Target, a bacterial YdhG-like domain-containing protein: MDENKNIISTIDEYINQFSPDVQEKLQAIRQIIRENAPQAKEKISWQMPTYDLYGNLVHFAANKSHLGFYPGASGVENFLDKLAEYKNSKGAIQFPYSKPLPAELVAEIVRFRVAENKKYEEYKEEYKKEKKQSKKNKEEK

Starting binder, a nanobody: QLQLVESGGGLVQAGGSMRLSCAASRNVADYFTGWHRQAPGKQRELVAKIFSGFTYYADSVKGRFTISRDNTKNTVYLQMNSLKVEDTAVYYCAAFDYDSGTEYWGQGTQVTVSS

Here is the predicted structure of the unmutated complex.
């Protein structure tokens, strides 16, 4: 038995398991993410396409009747005024297969998440500098 | 930190049923939650996951296993029916916080299916 056929490790492998119509939708959202987060790395987490840029950025997945988009709580909260026609929850948005993917909305959310992750990474670097200086001061006492 | 505690594992005959429970130390409504399993000598595999009412099942358990979540009790369940010897494994409850990228894991519970 080939154990590797049951393990999905790339977004290409993930997408290939679906019908051509669903693959088209998955490739469409993948392309929007790539264009708006060109430095993000692709990976698979929890059997879902995942983008990493200083931590998890966004995920997406094919569900029975919709494409699930998971930009996190902030990615939903900051766009609620544009999500009236889509089912959504704290960190999840549903894009029905029966409707065109809202390309510009997805792009806006991805760009927002990119900016957020970059800002958090800058904050982490400043904290490391402060911790290093604090340790140095302690040792002089 | 989120703590996960599994219960309900044990010995069961092939064809039987068993329900696993996973008690979370806090609300998990905004987490992906699910069950992984690891048989001796095999890689850990995602068996089932649930988030916001959406579910995933590995092909090997489709139609036999059902995941559910009770957010009022902070508990995730795995109902396992028509059990087979090949379902023998340590079953781990897990949660994934997609906001921070943090994964939380339970200690595991042994499920043994005898013929």
């Amino acid at each position: 038995m080939d154990e590797n056929k049951n393990i999905i490790s790339t977004i290409d492998e993930y997408i290939n398991q679906f019908s051509p119509d669903v693959q088209e939708k998955l490739q469409a959202i993948r392309q929007i993410i790539r264009e708006n987060a060109p430095q993000a790395k692709e990976k698979i987490s929890w059997q879902m396409p995942t983008y990493d840029l200083y931590g998890n950025l966004v995920h997406f997945a094919a569900n029975k009747s919709h494409l699930g988009f998971y930009p996190g709580a902030s990615g939903v909260e900051n766009f609620l005024d544009k999500l009236a026609e889509y089912k959504n929850s704290k960190g999840a948005i549903q894009f029905p297969y029966s409707k065109p993917l809202p390309a510009e909305l997805v792009a806006e959310i991805v760009r927002f998440r990119v900016a957020e992750n970059k800002k958090y990474e800058e904050y982490k670097e400043e904290y490391k500098k402060e911790k290093k200086q604090s340790k140095k001061n302690k040792e002089e006492k | 930190q989120l703590q996960l505690v599994e219960s309900g594992g044990g010995l069961v005959q092939a064809g039987g049923s068993m329900r696993l429970s996973c008690a979370a130390s806090r609300n998990v409504a905004d987490y992906f939650t699910g069950w992984h399993r690891q048989a001796p000598g095999k890689q850990r595999e995602l068996v089932a996951k649930i988030f916001s009412g959406f579910t995933y099942y590995a092909d090997s358990v489709k139609g036999r296993f059902t995941i559910s979540r009770d957010n009022t009790k902070n508990t995730v369940y795995l109902q396992m029916n028509s059990l087979k010897v090949e379902d023998t494994a340590v079953y781990y409850c897990a949660a994934f916080d997609y906001d921070s990228g943090t994964e939380y894991w339970g200690q595991g519970t042994q499920v043994t299916v005898s013929s």

The site on the target combines strand residues (Ser45, Met48, Leu57, His59, Tyr70), loop residues (Asn6, Trp46, Gln47, Asn56, Pro71, Gly72, Lys90, Gly91) and helix residues (Ala73, Arg113). All structures and binding outcomes here are computed predictions, not measurements.

Numbering is sequential along each chain and follows no antibody scheme. Mutations are always in the binder, whose variable loops are CDR1, CDR2 and CDR3. Each candidate is made from, and compared with, the baseline: the best design so far.

## Candidate 1

Q: What does Phe54Val in CDR2 do?

A: It gives a predicted gain and becomes the baseline. The starting nanobody cannot be placed reliably on the target, whereas Val54 rests against target Asn63 and His66. A smaller side chain may fit there more easily.

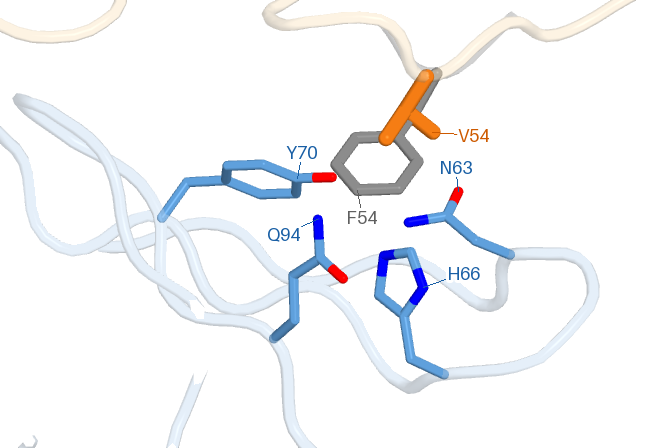
Phe54Val with target Asn63, His66, Tyr70 and Gln94; the old side chain is gray, the new one orange and target residues blue. Dashes in these pictures mark polar contacts in a single prediction; the text follows the consensus of the predictions, so the two can differ.

## Candidate 2

Q: How does Gly101Pro in CDR3 fare?

A: Predicted affinity decreases. Gly101 only grazes target Asn56, and with proline the binder's placement becomes uncertain. Proline's ring may restrict the backbone to a shape that suits this loop poorly.

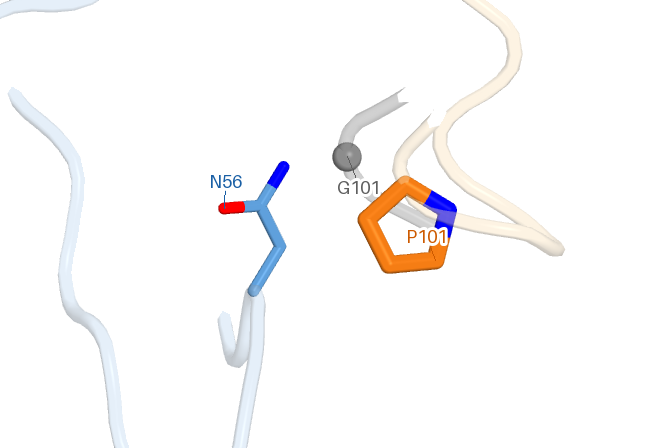
Gly101Pro near target Asn56, with the candidate overlaid on the earlier pose.

## Candidate 3

Q: What follows from Glu103Phe in CDR3?

A: A large predicted loss follows. Glu103 hydrogen-bonds to target Trp46, and the mutant has no dependable binding geometry. Phenylalanine lacks an oxygen to accept a bond from the indole NH, a likely cause.

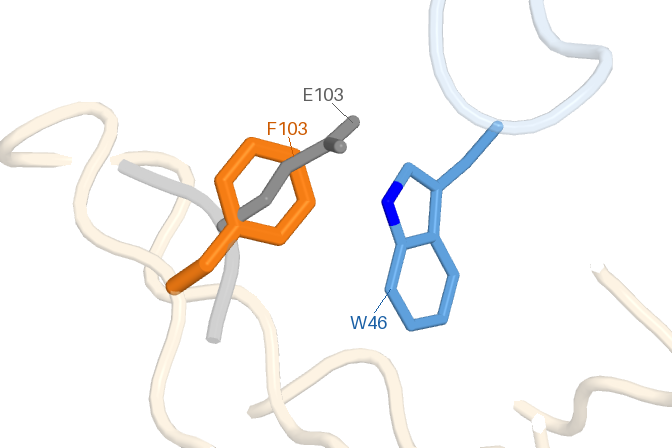
Glu103Phe beside target Trp46.

## Candidate 4

Q: What is the effect of Asp30Ala in CDR1?

A: Predicted affinity is about unchanged, and the baseline stays. Alanine gives up the salt bridge to target Lys90, and binder Tyr98 loses its backbone hydrogen bond to target Asn56. Neither contact seems essential here.

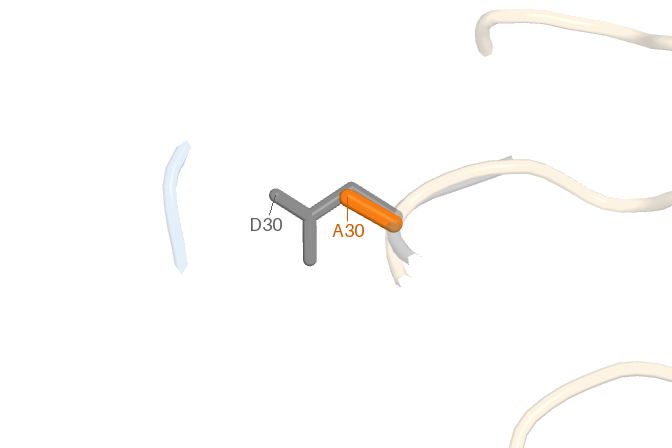
Asp30Ala, with the earlier binder overlaid on the new pose.

## Candidate 5

Q: How does Tyr98Lys in CDR3 compare with the baseline?

A: It is a predicted loss. Tyr98 lies against target Gly72 and Gly91, hydrogen-bonds to the Gly91 backbone and uses its own backbone to bond to target Asn56. With lysine, no clear pose emerges. A positive charge may be unwelcome near target Lys90.

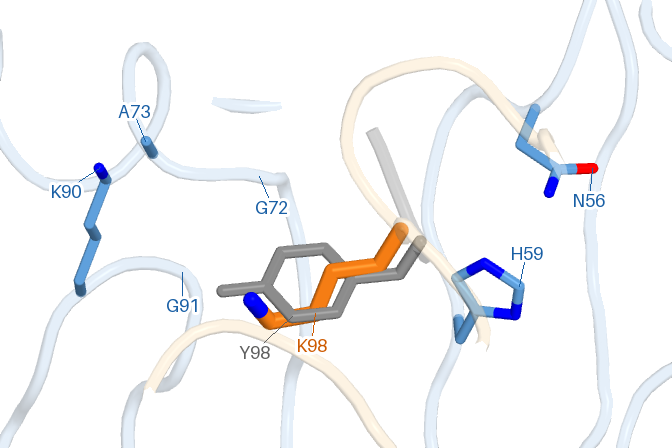
Tyr98Lys with target Asn56, Gly72, Lys90 and Gly91.

## Candidate 6

Q: What do Val54Asn in CDR2 and Tyr98Thr and Gly101Asn in CDR3 do together?

A: Predicted affinity holds roughly level, and none is kept. In a shifted pose, Asn54 only brushes target Asn63, Thr98 meets target Tyr70, and Asn101 makes a backbone hydrogen bond to target Asn56. Binder Asp30 loses its salt bridge, while new packing appears on target Asn6, Met48 and Lys90. These changes may offset one another.

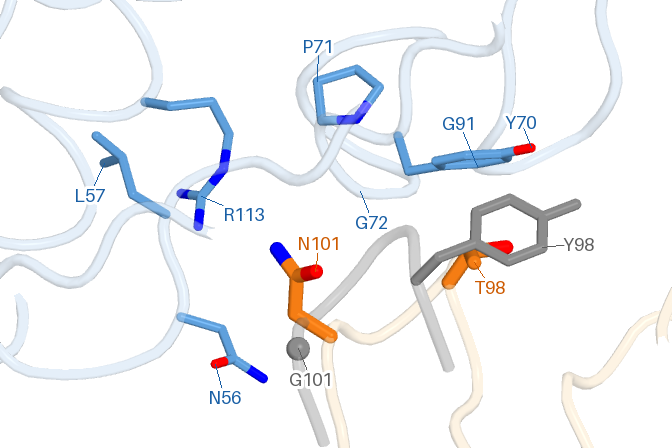
Tyr98Thr and Gly101Asn with target Asn56, Tyr70, Gly72 and Gly91, the earlier binder overlaid on the new pose.

## Candidate 7

Q: What happens with Tyr98Phe in CDR3?

A: Predicted affinity increases sharply, making this the baseline. Removing the hydroxyl costs the hydrogen bond to target Gly91, but Phe98 keeps the other contacts and adds target Tyr70. A plain ring probably settles better here, with no polar group to strip of water.

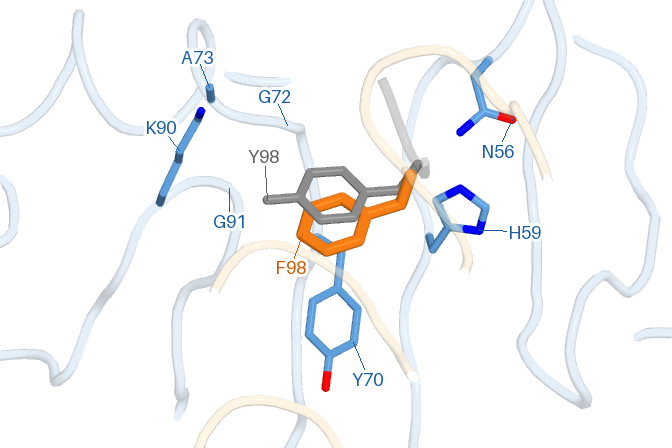
Tyr98Phe with target Asn56, Tyr70, Gly72 and Gly91.

## Candidate 8

Q: How does Phe96Leu in CDR3 fare?

A: There is little predicted change, so Phe96 stays. Its ring touches target Trp46 and His59, while leucine reaches only Trp46. Hydrophobic contact with the tryptophan may be the main job of this position.

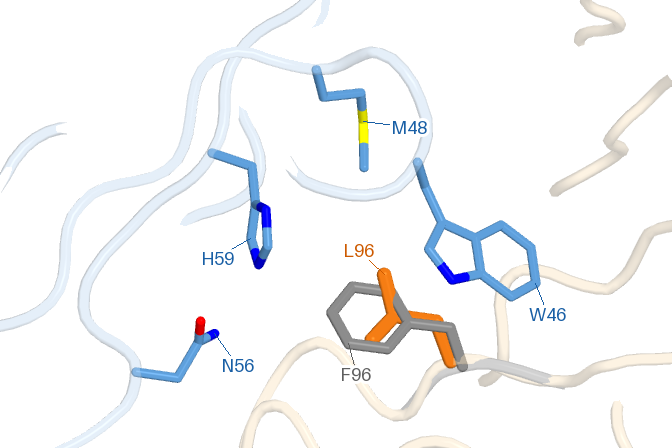
Phe96Leu with target Trp46, Met48, Asn56 and His59.

## Candidate 9

Q: What does Thr33Phe in CDR1 do?

A: It brings a large predicted loss. Both residues hardly reach target Trp46, so local contacts do not explain it. Binder Phe98 loses its backbone hydrogen bond to target Asn56, suggesting that the added bulk disturbs CDR3.

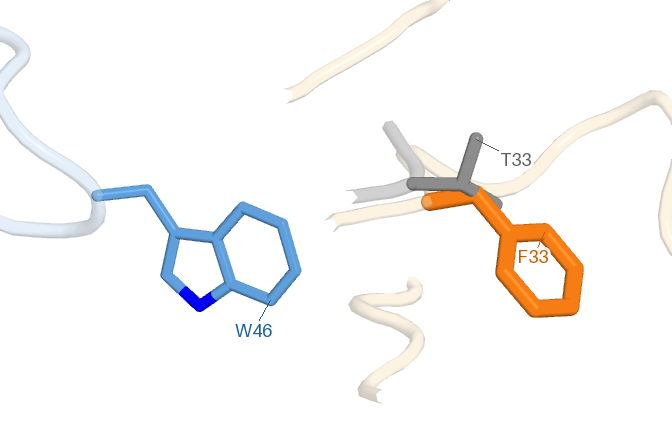
Thr33Phe near target Trp46.

## Candidate 10

Q: What comes of combining Gly34Ala in CDR1 with Ala95Gly and Glu103Leu in CDR3?

A: Predicted affinity decreases steeply. All three original residues sit near target Trp46, and the mutant cannot be placed with confidence. Leucine cannot make the Glu103 hydrogen bond, which echoes candidate 3, but the other mutations may contribute.

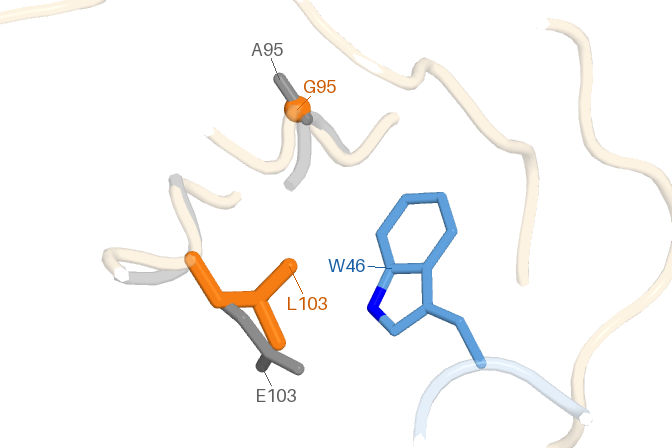
Glu103Leu and Ala95Gly near target Trp46, with the candidate overlaid on the earlier pose.

## Candidate 11

Q: What is the effect of Phe32Tyr in CDR1?

A: The predicted loss is large. Phe32 nestles against target Trp46, Met48 and Tyr70, and one added hydroxyl leaves the pose uncertain. This largely nonpolar patch probably lacks either room or a bonding partner for it.

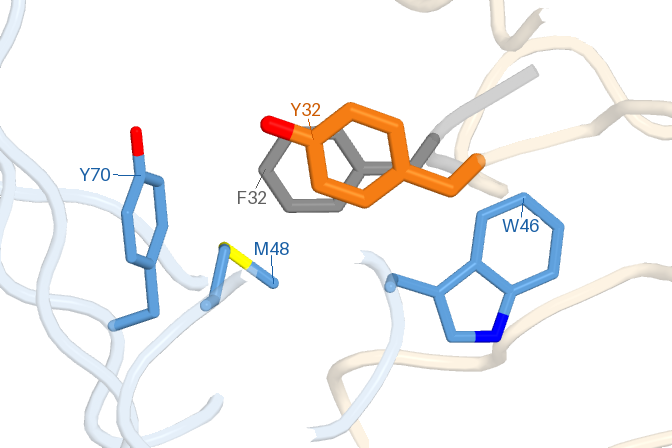
Phe32Tyr with target Trp46, Met48 and Tyr70.

## Candidate 12

Q: How does Tyr56Trp in CDR2 compare with the baseline?

A: Predicted affinity increases, and the mutation is carried forward. Either ring lies against target Gln47, though the broader indole may cover it better. Binder Phe98 also trades its contact with target Gly72 for a backbone hydrogen bond to target His59, so the benefit could be indirect.

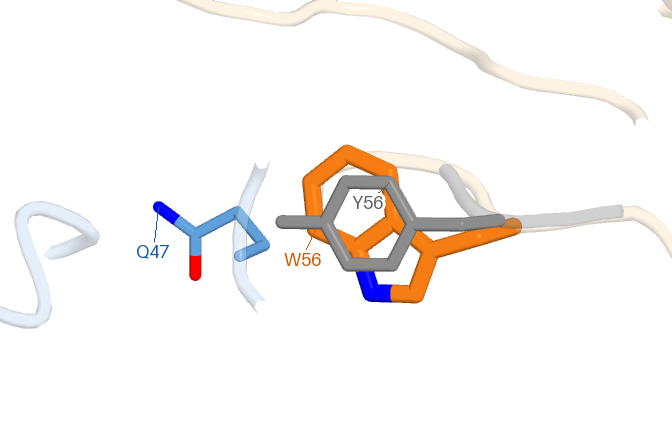
Tyr56Trp beside target Gln47.

## Candidate 13

Q: What follows from Asp99Ala in CDR3?

A: The result is a large predicted loss. Asp99 touches target Gly72 and hydrogen-bonds through its side chain to the backbone of target Ala73. Alanine bonds to Ala73 through its backbone instead. Elsewhere, binder Phe98 gains target Ala92, but binder Asp30 and Phe96 part from target Lys90 and Ser45, respectively. The carboxylate may help position the loop.

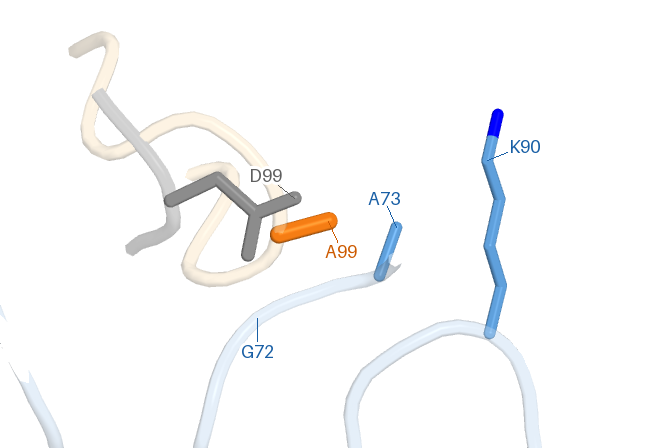
Asp99Ala with target Gly72, Ala73 and Lys90.

## Candidate 14

Q: What do Asp30Glu in CDR1, Lys49Tyr in CDR2 and Asp99Leu in CDR3 do together?

A: Predicted affinity decreases. Glu30 preserves the salt bridge to target Lys90. Tyr49 adds contact with target Met48 but lacks lysine's hydrogen bond to the target Trp46 backbone, and Leu99 drops the bond to target Ala73. The lost bonds may outweigh the additions, including a bond from binder Ser52 to target Ser89, though no single mutation can be blamed.

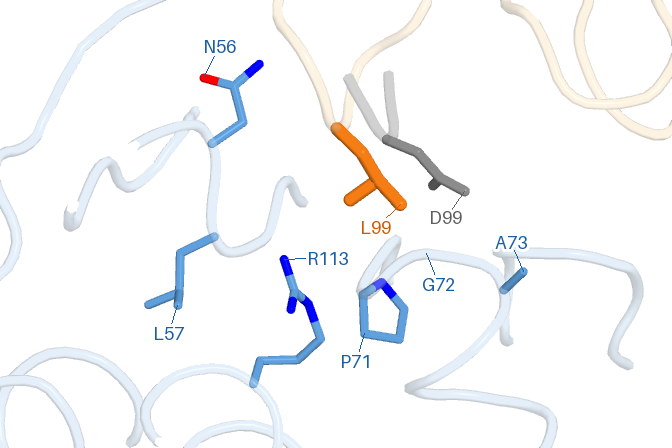
Asp99Leu with target Asn56, Gly72, Ala73 and Arg113.

## Candidate 15

Q: What happens with Glu103Asp in CDR3?

A: It produces a predicted loss. The hydrogen bond to target Trp46 survives, but binder Phe96 loses target Ser45 and binder Phe98 loses its bond to target His59. Reaching Trp46 with a shorter side chain may pull CDR3 out of position.

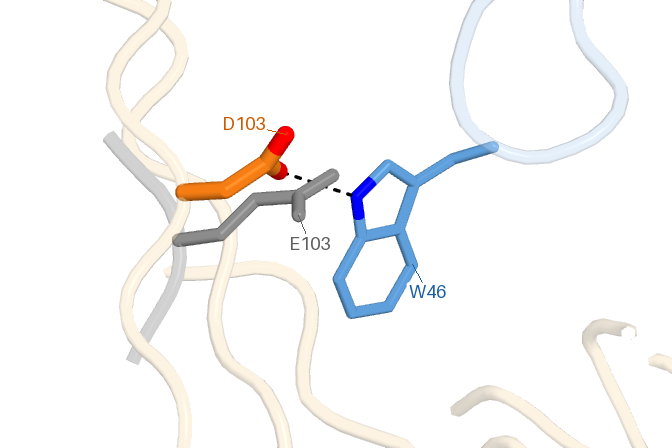
Glu103Asp beside target Trp46.

## Candidate 16

Q: How do Phe32Ile in CDR1, Val54Phe in CDR2 and Asp99Ser in CDR3 fare together?

A: Predicted affinity decreases greatly. The binder shifts, Ile32 misses target Tyr70, Phe54 scarcely meets target Asn63, and Ser99 only skims target Gly72 and Ala73. Binder Phe98 also loses its bond to target Asn56. Candidates 1 and 13 make positions 54 and 99 plausible contributors, but the effects are not separated here.

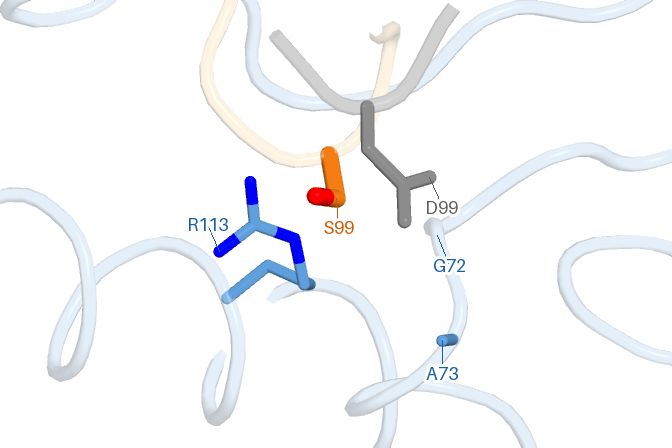
Asp99Ser with target Gly72, Ala73 and Arg113.

## Candidate 17

Q: What comes of Gly34Phe in CDR1 with Phe98Trp and Gly101Trp in CDR3?

A: Together they cause a large predicted loss. In the baseline, Phe98 fits against target His59, Tyr70 and Gly91, while binder Gly34 and Gly101 lie at the fringes of target Trp46 and Asn56. With three larger side chains no reliable pose remains, possibly through crowding.

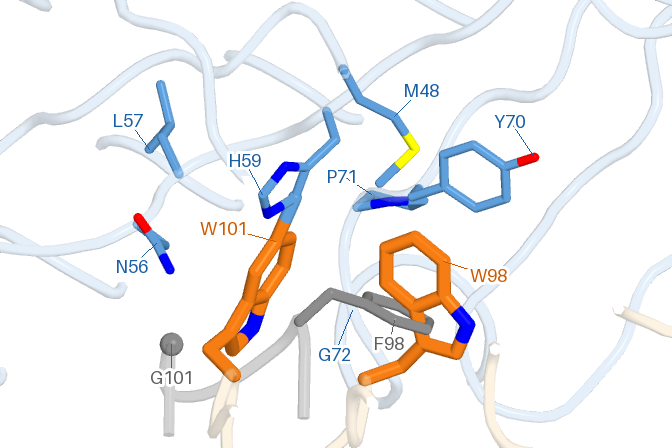
Phe98Trp and Gly101Trp with target Met48, Asn56, His59 and Tyr70.

## Candidate 18

Q: What comes of Phe32Leu in CDR1 with Gly101Leu and Glu103Asp in CDR3?

A: The set yields a predicted gain and becomes the baseline. The pose shifts, and Leu101 presses against target Asn56, His59 and Gly72, with a backbone hydrogen bond to Asn56. Leu32 retains only target Trp46, to which Asp103 still hydrogen-bonds. Binder Asp99 takes over the salt bridge to target Lys90 from binder Asp30. Since Glu103Asp alone is a predicted loss, the gain presumably depends on one or both leucines, perhaps through the new pose.

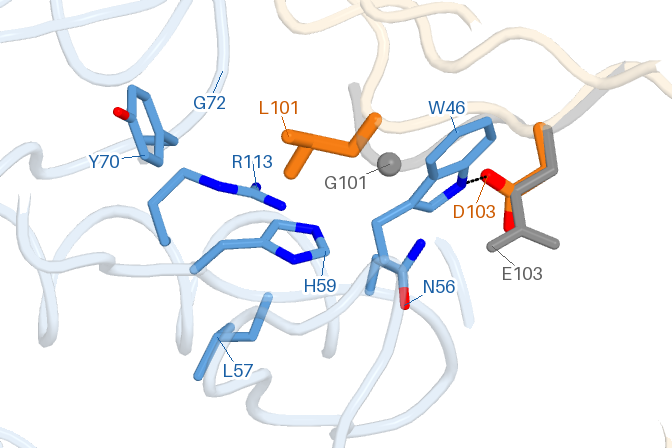
Gly101Leu and Glu103Asp with target Trp46, Asn56, His59 and Gly72, the earlier binder overlaid on the new pose.

## What the target wants

Candidate 18 is the best design overall, with a confidently modelled interface and a large predicted gain over the start. It carries Phe32Leu, Phe54Val, Tyr56Trp, Tyr98Phe, Gly101Leu and Glu103Asp.

Final sequence: QLQLVESGGGLVQAGGSMRLSCAASRNVADYLTGWHRQAPGKQRELVAKIFSGVTWYADSVKGRFTISRDNTKNTVYLQMNSLKVEDTAVYYCAAFDFDSLTDYWGQGTQVTVSS

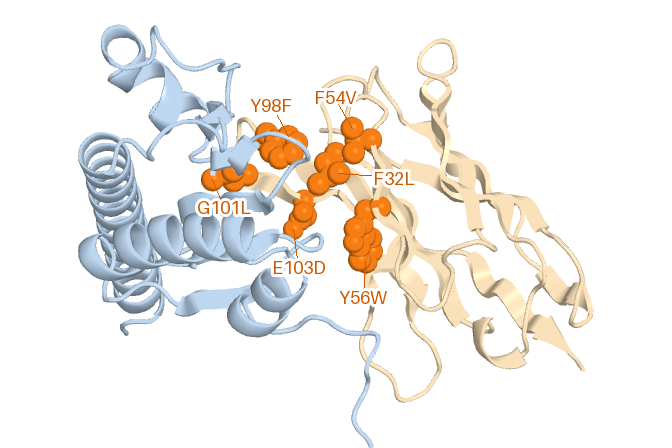
The final complex, with the target pale blue, the binder pale orange and side chains that differ from the start as orange spheres.

The predictions favor a binder that surrounds target Trp46. Binder Leu32, Ala94 and Phe96 enclose it together with framework His36 and Leu46, while binder Lys49 hydrogen-bonds to its backbone and an acidic residue at 103 bonds to its side chain. Positions 32 and 96 suit nonpolar residues such as phenylalanine or leucine. At 103, glutamate beats aspartate as a lone change, although aspartate works alongside Leu32 and Leu101.

Further along CDR3, they favor phenylalanine at 98 against target Met48 and Tyr70, and aspartate at 99 for polar contacts with target Ala73, Lys90 and Gly91. Leucine at 101 covers target Asn56 and His59, though it is tested only in combination. In CDR2, they prefer tryptophan at 56 against target Gln47, and valine over phenylalanine at 54, even though Val54 is not among the final contacts.

The predictions disfavor a ring hydroxyl at binder position 32 or 98, lysine at 98, proline at 101, a bulky ring at 33, and nonpolar replacements for the acidic residues at 99 and 103.